# Nanobody variants against an ASCH domain-containing protein

The target is an ASCH domain-containing protein from Alphaproteobacteria.

Target sequence: MPAPRDALEHFAFGDSPATADALLALVLQGKKTATCWAASQGLKGSAPNARYVVLDGAGAPRAVIESTELVQRRFDEVPADFAAEEGEGDLSRAHWAAVHEDCFTREGTFAPDMALWCERFRLVEIIGEGADQ

Starting nanobody, numbered sequentially along the chain: AVQLQASGGGFVQPGGSLRLSCAASGFTDNILFMGWFRQAPGKEREFVSAILLLLGSTYYADSVKGRFTISRDNSKNTVYLQMNSLRAEDTATYYCAAAITLYPFGESDYDYWGQGTQVTVSS

Structure prediction before any mutation:
């Protein structure tokens, strides 16, 4: 996702408006600094040091993130620190694995040894009006 | 642990309004959603409404859309449910809940629960 903002790739996390909002909230809170996807889908426009615009569930741009690491790993070899950096639930690898097995099973890609692209990133800009407190 | 204190229930005539409050205390930093469920006698607990605390996104059961409004005051760690145009079928014990998970719609998705507050709509 290149710069400036209008030229950057735009995407939403998750597979629904609700999950897009929830995962974006984790990024905005500094709790989510990693993501992954099935390597069989290709790089999906990801590259080291690239920047991306993250959309909320309504499709509005809310954040800019920058890739800091992009590596391929087997699902069954994703380390606990990466799982925690995805920011979901109790941050355990067990929770991460259960959620991601369900996701990859719905996509038709799941196997315990499937290859994943595993990406670390940092939040570099928050876009738009602040959330009501 | 997170503690949830719900309040604001009562008796009201059909067409009336009530406002429920739910204050969260304890280790609240990981809460993504707060919401409301209700349980009428002899029925299962059902989803009413939820709000994503950081972004303010709101979700409603079809049976309450247009009549109920969920809102939040993050400075007080409190959510509110404004219930307008109340009907007899809204009579239930209302429960506040909080979730650290991504899916705010099922009873099993919520990690913390308050004690209920009774809402009675009597014709």
């Amino acid at each position: 996702m290149p710069a400036p903002r209008d030229a950057l790739e735009h995407f939403a996390f998750g597979d629904s408006p609700a999950t897009a909002d929830a995962l974006l909230a984790l990024v905005l809170q500094g709790k989510k600094t990693a993501t992954c996807w099935a390597a069989s889908q290709g790089l999906k426009g990801s590259a080291p040091n690239a920047r991306y615009v993250v959309l909320d569930g309504a499709g509005a741009p809310r954040a800019v993130i920058e890739s800091t690491e992009l590596v391929q790993r087997r699902f069954d070899e994703v380390p606990a620190d990466f799982a925690a950096e995805e920011g979901e639930g109790d941050l355990s690898r067990a929770h991460w694995a259960a959620v991601h097995e369900d996701c990859f099973t719905r996509e038709g890609t799941f196997a315990p040894d499937m290859a994943l692209w595993c990406e670390r990133f940092r939040l570099v800009e928050i876009i738009g009006e602040g959330a009501d407190q | 642990a997170v503690q949830l204190q719900a309040s604001g229930g009562g008796f009201v005539q059909p067409g009336g309004s009530l406002r429920l409050s739910c204050a969260a205390s304890g280790f609240t930093d990981n809460i993504l959603f707060m919401g409301w469920f209700r349980q009428a006698p002899g029925k299962e607990r059902e989803f009413v409404s939820a709000i994503l605390l950081l972004l303010g996104s709101t979700y409603y059961a079809d049976s309450v859309k247009g009549r109920f409004t969920i809102s939040r005051d993050n400075s007080k760690n409190t959510v509110y449910l404004q219930m307008n145009s109340l009907r007899a079928e809204d009579t239930a014990t209302y429960y506040c809940a909080a979730a650290i998970t991504l899916y705010p719609f099922g009873e099993s998705d919520y990690d913390y629960w308050g004690q209920g507050t009774q809402v009675t709509v009597s014709s």

All structures and outcomes here are computed predictions, not laboratory measurements.

## CDR contacts along the target helix

Q: Assume the binder receives p.Leu53Phe and p.Tyr103Leu. Is binding predicted to drop?

A: Yes, it is predicted to drop relative to the template, the best design so far, which remains the starting sequence. There, binder Leu53 grazes target Asp132 and binder Tyr103 rests against target Thr19. The variant has no reliable pose, so contacts cannot explain the loss.

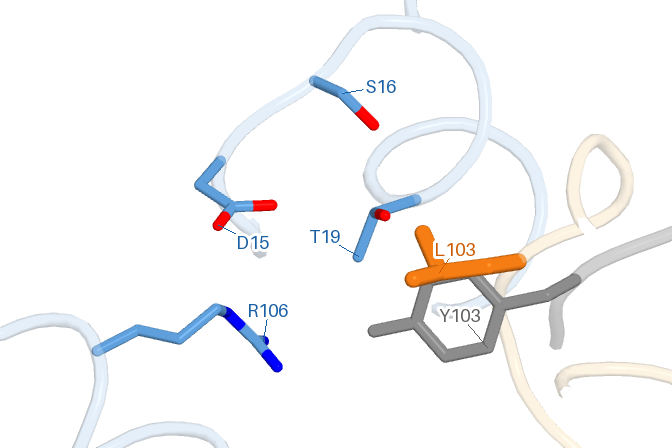
The p.Tyr103Leu site near target Thr19 and Arg106, with the old side chain gray, the new one orange and target residues blue. Throughout, dashed lines are the polar contacts of just the one model drawn; only those that persist from model to model count as bonds in the text.

Q: Does p.Leu52Arg make the binder less effective?

A: Yes, it is predicted to bind less well, and the template stays. Leu52, in CDR2, lies against Asp21, Ala22 and Ala25 of a target helix. Arginine's placement is uncertain, but a long, charged side chain probably suits the small nonpolar alanines poorly, even with an aspartate nearby.

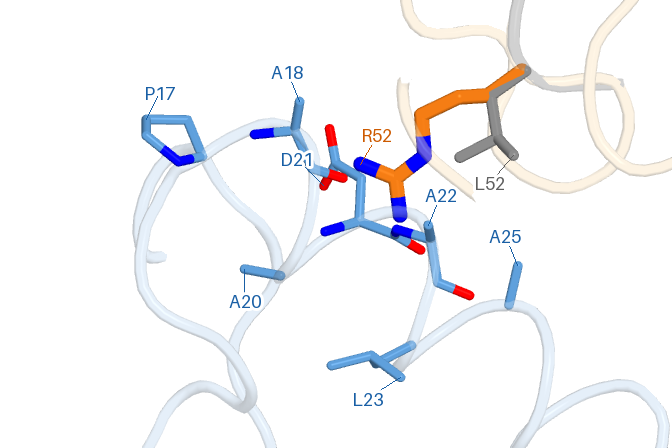
The p.Leu52Arg variant laid onto the template's pose, near target Asp21, Ala22 and Ala25.

Q: What happens to binding in the p.Leu32Ser variant?

A: It is expected to go down, so the edit is dropped. Leu32, in CDR1, makes a hydrophobic contact with target Leu26. No dependable pose emerges, though small, polar serine plausibly cannot replace that contact.

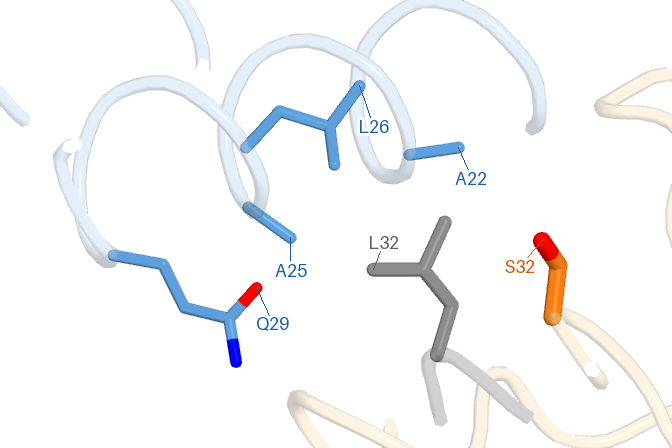
The p.Leu32Ser site beside target Ala25, Leu26 and Gln29.

Q: What do p.Asn30Trp and p.Leu52Lys together mean for target engagement?

A: Predicted engagement weakens, and neither edit is kept. Binder Asn30 only brushes target Lys31, whereas binder Leu52 sits on the helix. The variant cannot be placed with confidence. A positive charge at 52 is again a suspect, but tryptophan may contribute.

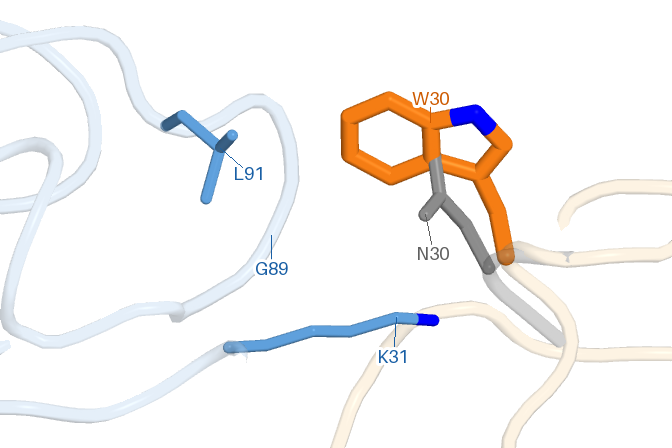
The p.Asn30Trp site, with the variant laid onto the template's pose, near target Lys31, Gly89 and Leu91.

Q: After p.Leu52Ile and p.Tyr59Lys, does binding go down?

A: Yes, computed binding goes down, and the template stands. Binder Tyr59 touches target Ala18 and hydrogen-bonds to target Asp21. Losing its ring, or moving the side-chain branch at binder position 52, could spoil the fit, but the new contacts are unresolved.

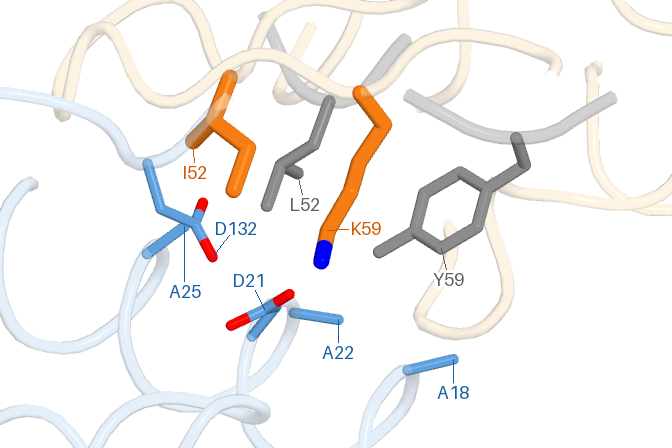
The p.Leu52Ile and p.Tyr59Lys sites with target Ala18, Asp21, Ala22 and Ala25.

Q: True or false: p.Asn30Arg with p.Leu55Asp makes a weaker binder?

A: True, as modelled, and both are set aside. Binder Leu55 leans on target Asp21 and Leu24, so aspartate there could sacrifice nonpolar contact and bring like charges together. Without a trustworthy pose, and with binder Asn30 also changed, this remains an inference.

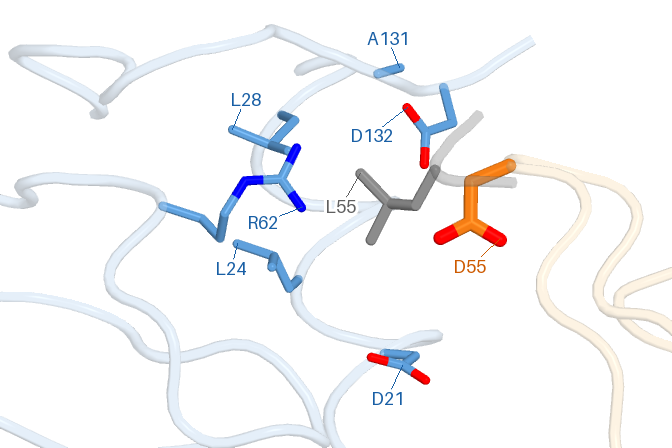
The p.Leu55Asp site near target Asp21, Leu24 and Leu28.

## CDR2 and CDR3 on the helix face

Q: Assume p.Leu54Phe is introduced. Is binding predicted to drop?

A: No, it is predicted to rise greatly, and this variant becomes the template. Binder Leu54 contacts target Ala25, Gln29 and Ala131. Phenylalanine keeps these and adds target Leu28 and Gln133. Its broad ring probably covers this end of the helix better, outweighing the lost contact between binder Tyr103 and target Thr19.

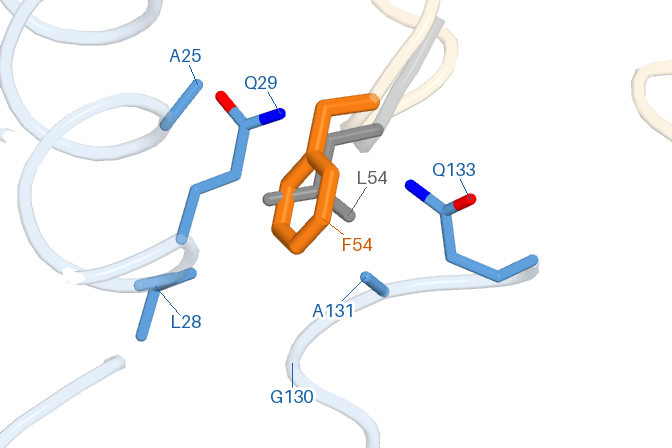
The p.Leu54Phe site among target Ala25, Leu28, Gln29, Ala131 and Gln133.

Q: Does p.Leu102Phe render the binder less effective?

A: Yes, predicted binding is weaker, so the template keeps leucine. In CDR3, Leu102 nestles against target Ala22, Leu23 and Glu88. Phenylalanine gives up target Ala22 while reaching Thr19 and Val99, and binder Ser57 loses its hydrogen bond to target Asp21. The ring may be too bulky here.

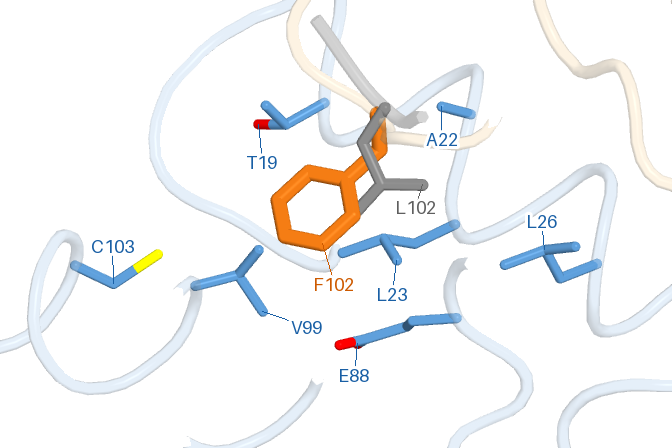
The p.Leu102Phe site among target Thr19, Ala22, Leu23, Glu88 and Val99.

Q: What happens to binding with p.Ser57Arg and p.Tyr59Phe?

A: It is expected to fall, and neither edit carries forward. Binder Ser57 and Tyr59 both hydrogen-bond to target Asp21. The new Arg57 forms salt bridges with target Asp21 and Asp56 but approaches positively charged target Arg62. Binder Phe59 still touches target Ala18 but lacks the bonding hydroxyl. Binder Phe54 also loses target Ala131, and binder Leu55 loses target Asp21. Together, these costs seem to outweigh the salt bridges.

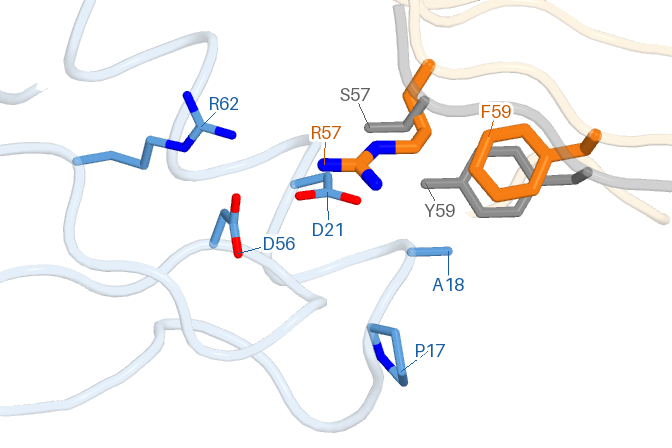
The p.Ser57Arg and p.Tyr59Phe sites with target Ala18, Asp21, Asp56 and Arg62.

Q: What is the consequence of p.Asp29Glu and p.Phe54Val for engagement?

A: Predicted engagement is far weaker, and the template holds. Binder Asp29 hydrogen-bonds to target Lys31 through its backbone, which glutamate could also do. Loss of the binder's Phe54 ring is thus the likelier cause, although the edits come together and yield no reliable pose.

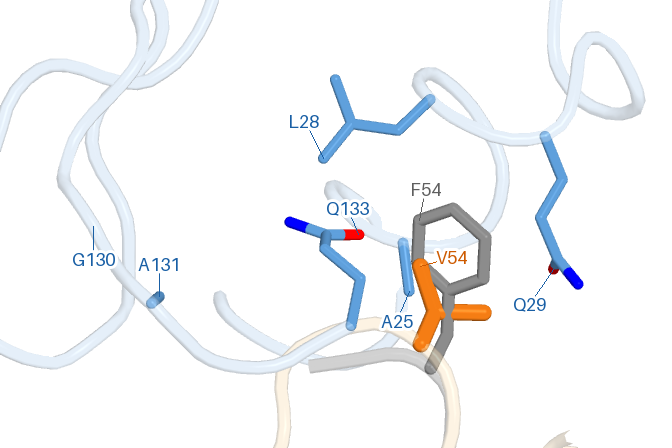
The p.Phe54Val site near target Ala25, Leu28 and Gln29.

Q: After p.Leu102Thr, does binding go down?

A: No, computed binding goes up, making this the new template. Binder Thr102 retains leucine's contacts with target Ala22, Leu23 and Glu88 and adds a backbone hydrogen bond to target Thr19. A compact side chain may let the loop settle closer. The gain comes even though binder Leu55 and Ser57 lose their respective packing and hydrogen bond with target Asp21.

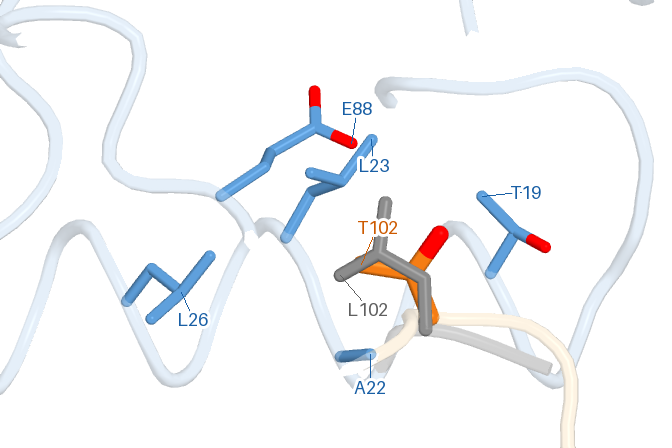
The p.Leu102Thr site among target Thr19, Ala22, Leu23 and Glu88.

Q: True or false: p.Leu55Ile weakens binding?

A: True, according to the prediction, so leucine stays. Both side chains touch target Leu24 and Ala25, and the contacts do not explain the difference.

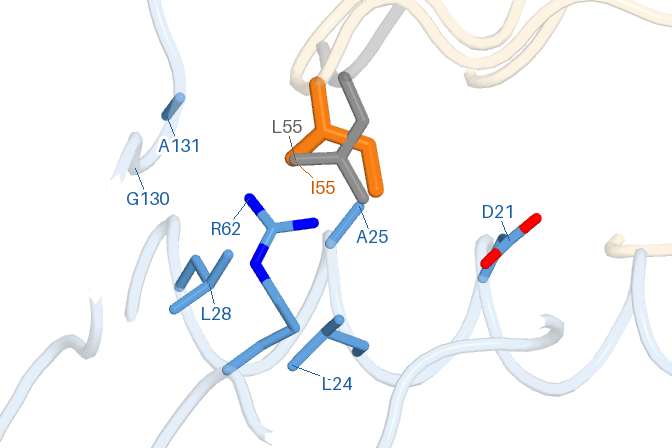
The p.Leu55Ile site beside target Leu24, Ala25 and Leu28.

## CDR3 at the start of the helix

Q: Suppose p.Pro104Ile is introduced. Is binding predicted to drop?

A: No, it is predicted to stay about level, and the template is unchanged. Either residue rests on target Ala18. Binder Phe33 gains contact with that alanine as binder Phe105 loses it, and other shifts, including a new hydrogen bond from binder Tyr103 to target Arg106, bring no apparent net benefit.

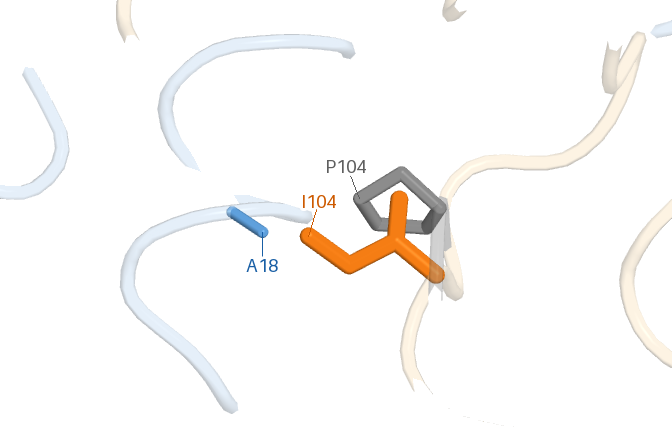
The p.Pro104Ile site beside target Ala18.

Q: Does p.Thr102Pro make the binder less effective?

A: No, it is predicted to be about equally effective, and threonine stays. Binder Pro102 keeps the backbone hydrogen bond to target Thr19 and the contacts with target Leu23 and Glu88, while packing against Thr19 instead of Ala22. Binder Ile100 gains a backbone-to-backbone hydrogen bond with target Gly89. Compactness at 102 therefore seems to matter more than threonine's hydroxyl.

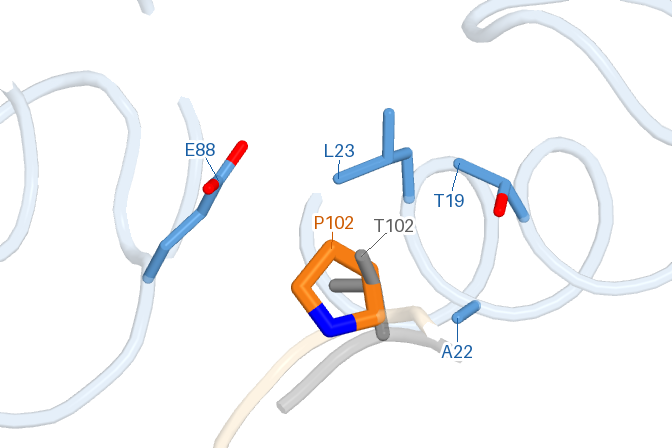
The p.Thr102Pro site among target Thr19, Ala22, Leu23 and Glu88.

## Around target Asp21 and Ala25

Q: What happens to binding with p.Asp29Glu and p.Tyr59Trp?

A: It is expected to stay roughly put, and neither edit is adopted. Binder Glu29 preserves the backbone bond to target Lys31. Binder Trp59 still covers target Ala18 but loses tyrosine's hydrogen bond to target Asp21. Binder Leu55 and Ser57 regain their interactions with that aspartate, perhaps compensating.

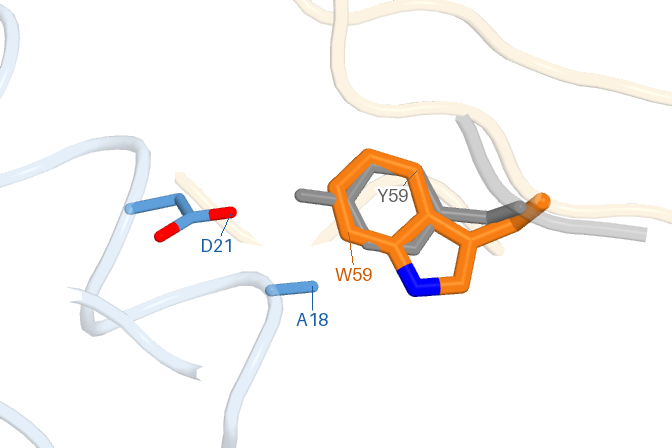
The p.Tyr59Trp site with target Ala18 and Asp21.

Q: How do p.Phe54Thr and p.Leu55Tyr affect engagement?

A: Predicted engagement is much weaker, and both are discarded. Binder Thr54 keeps target Ala25 but loses Leu28 and Gln29. Binder Tyr55 leaves target Leu24 and reaches Leu28 and Gly130. Binder Asp109 also comes near the like-charged target Asp102. A ring at 55 apparently cannot stand in for one at 54, though either edit could contribute to the loss.

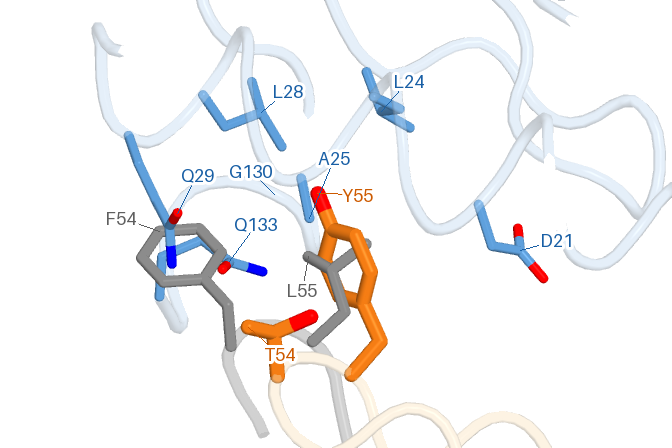
The p.Phe54Thr and p.Leu55Tyr sites with target Leu24, Ala25, Leu28, Gln29 and Gly130.

Q: True or false: p.Ser57Asn with p.Thr101Gly makes a weaker binder?

A: False, it is predicted to bind more strongly and becomes the template. Binder Ser57 only skims target Asp21, whereas the longer asparagine both packs against it and hydrogen-bonds to it. Binder Thr101 grazes target His95, while glycine makes no steady contact but may let CDR3 adjust. Binder Asn30 gains a hydrogen bond to the backbone of target Gly89, and binder Leu55 reaches target Leu28. Neither edit can be credited alone.

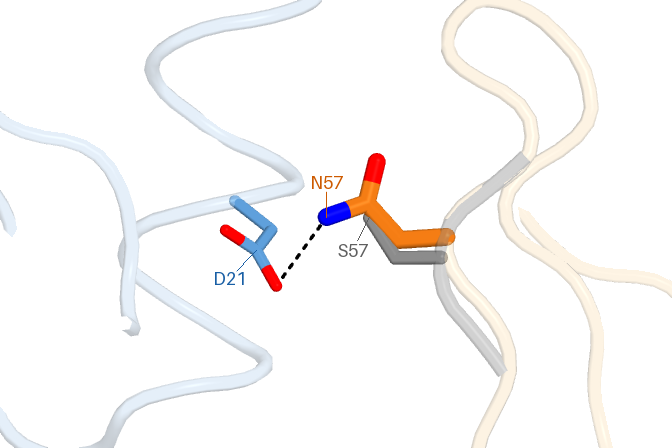
The p.Ser57Asn site beside target Asp21.

## The whole interface

The best design overall carries p.Leu54Phe, p.Ser57Asn, p.Thr101Gly and p.Leu102Thr. Its interface is confidently modelled, and it is predicted to bind far better than the start.

Final sequence: AVQLQASGGGFVQPGGSLRLSCAASGFTDNILFMGWFRQAPGKEREFVSAILLFLGNTYYADSVKGRFTISRDNSKNTVYLQMNSLRAEDTATYYCAAAIGTYPFGESDYDYWGQGTQVTVSS

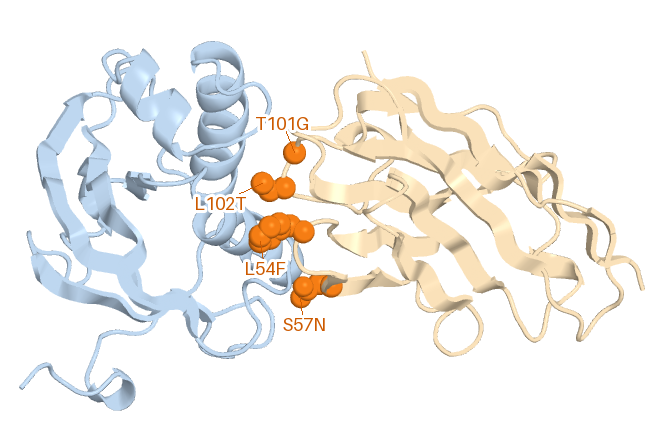
The final complex, with the target pale blue, the binder pale orange and side chains that differ from the start as orange spheres.

The predictions favor hydrophobic cover along the target helix from Ala18 to Gln29, supplied by phenylalanine at binder position 54 and leucines at 32, 52 and 55. Around target Asp21, they favor neutral hydrogen-bond donors: binder Tyr59 and Asn57, the latter tested only alongside Gly101. Binder position 102 does best with a compact residue, threonine or proline, whose backbone bonds to target Thr19, while position 104 accepts proline or isoleucine.

On the binder, the predictions disfavor serine at 32, arginine at 52, isoleucine at 55 and phenylalanine at 102. Paired edits also suggest, less directly, avoiding small residues at 54 and charged ones at 55, 57 and 59.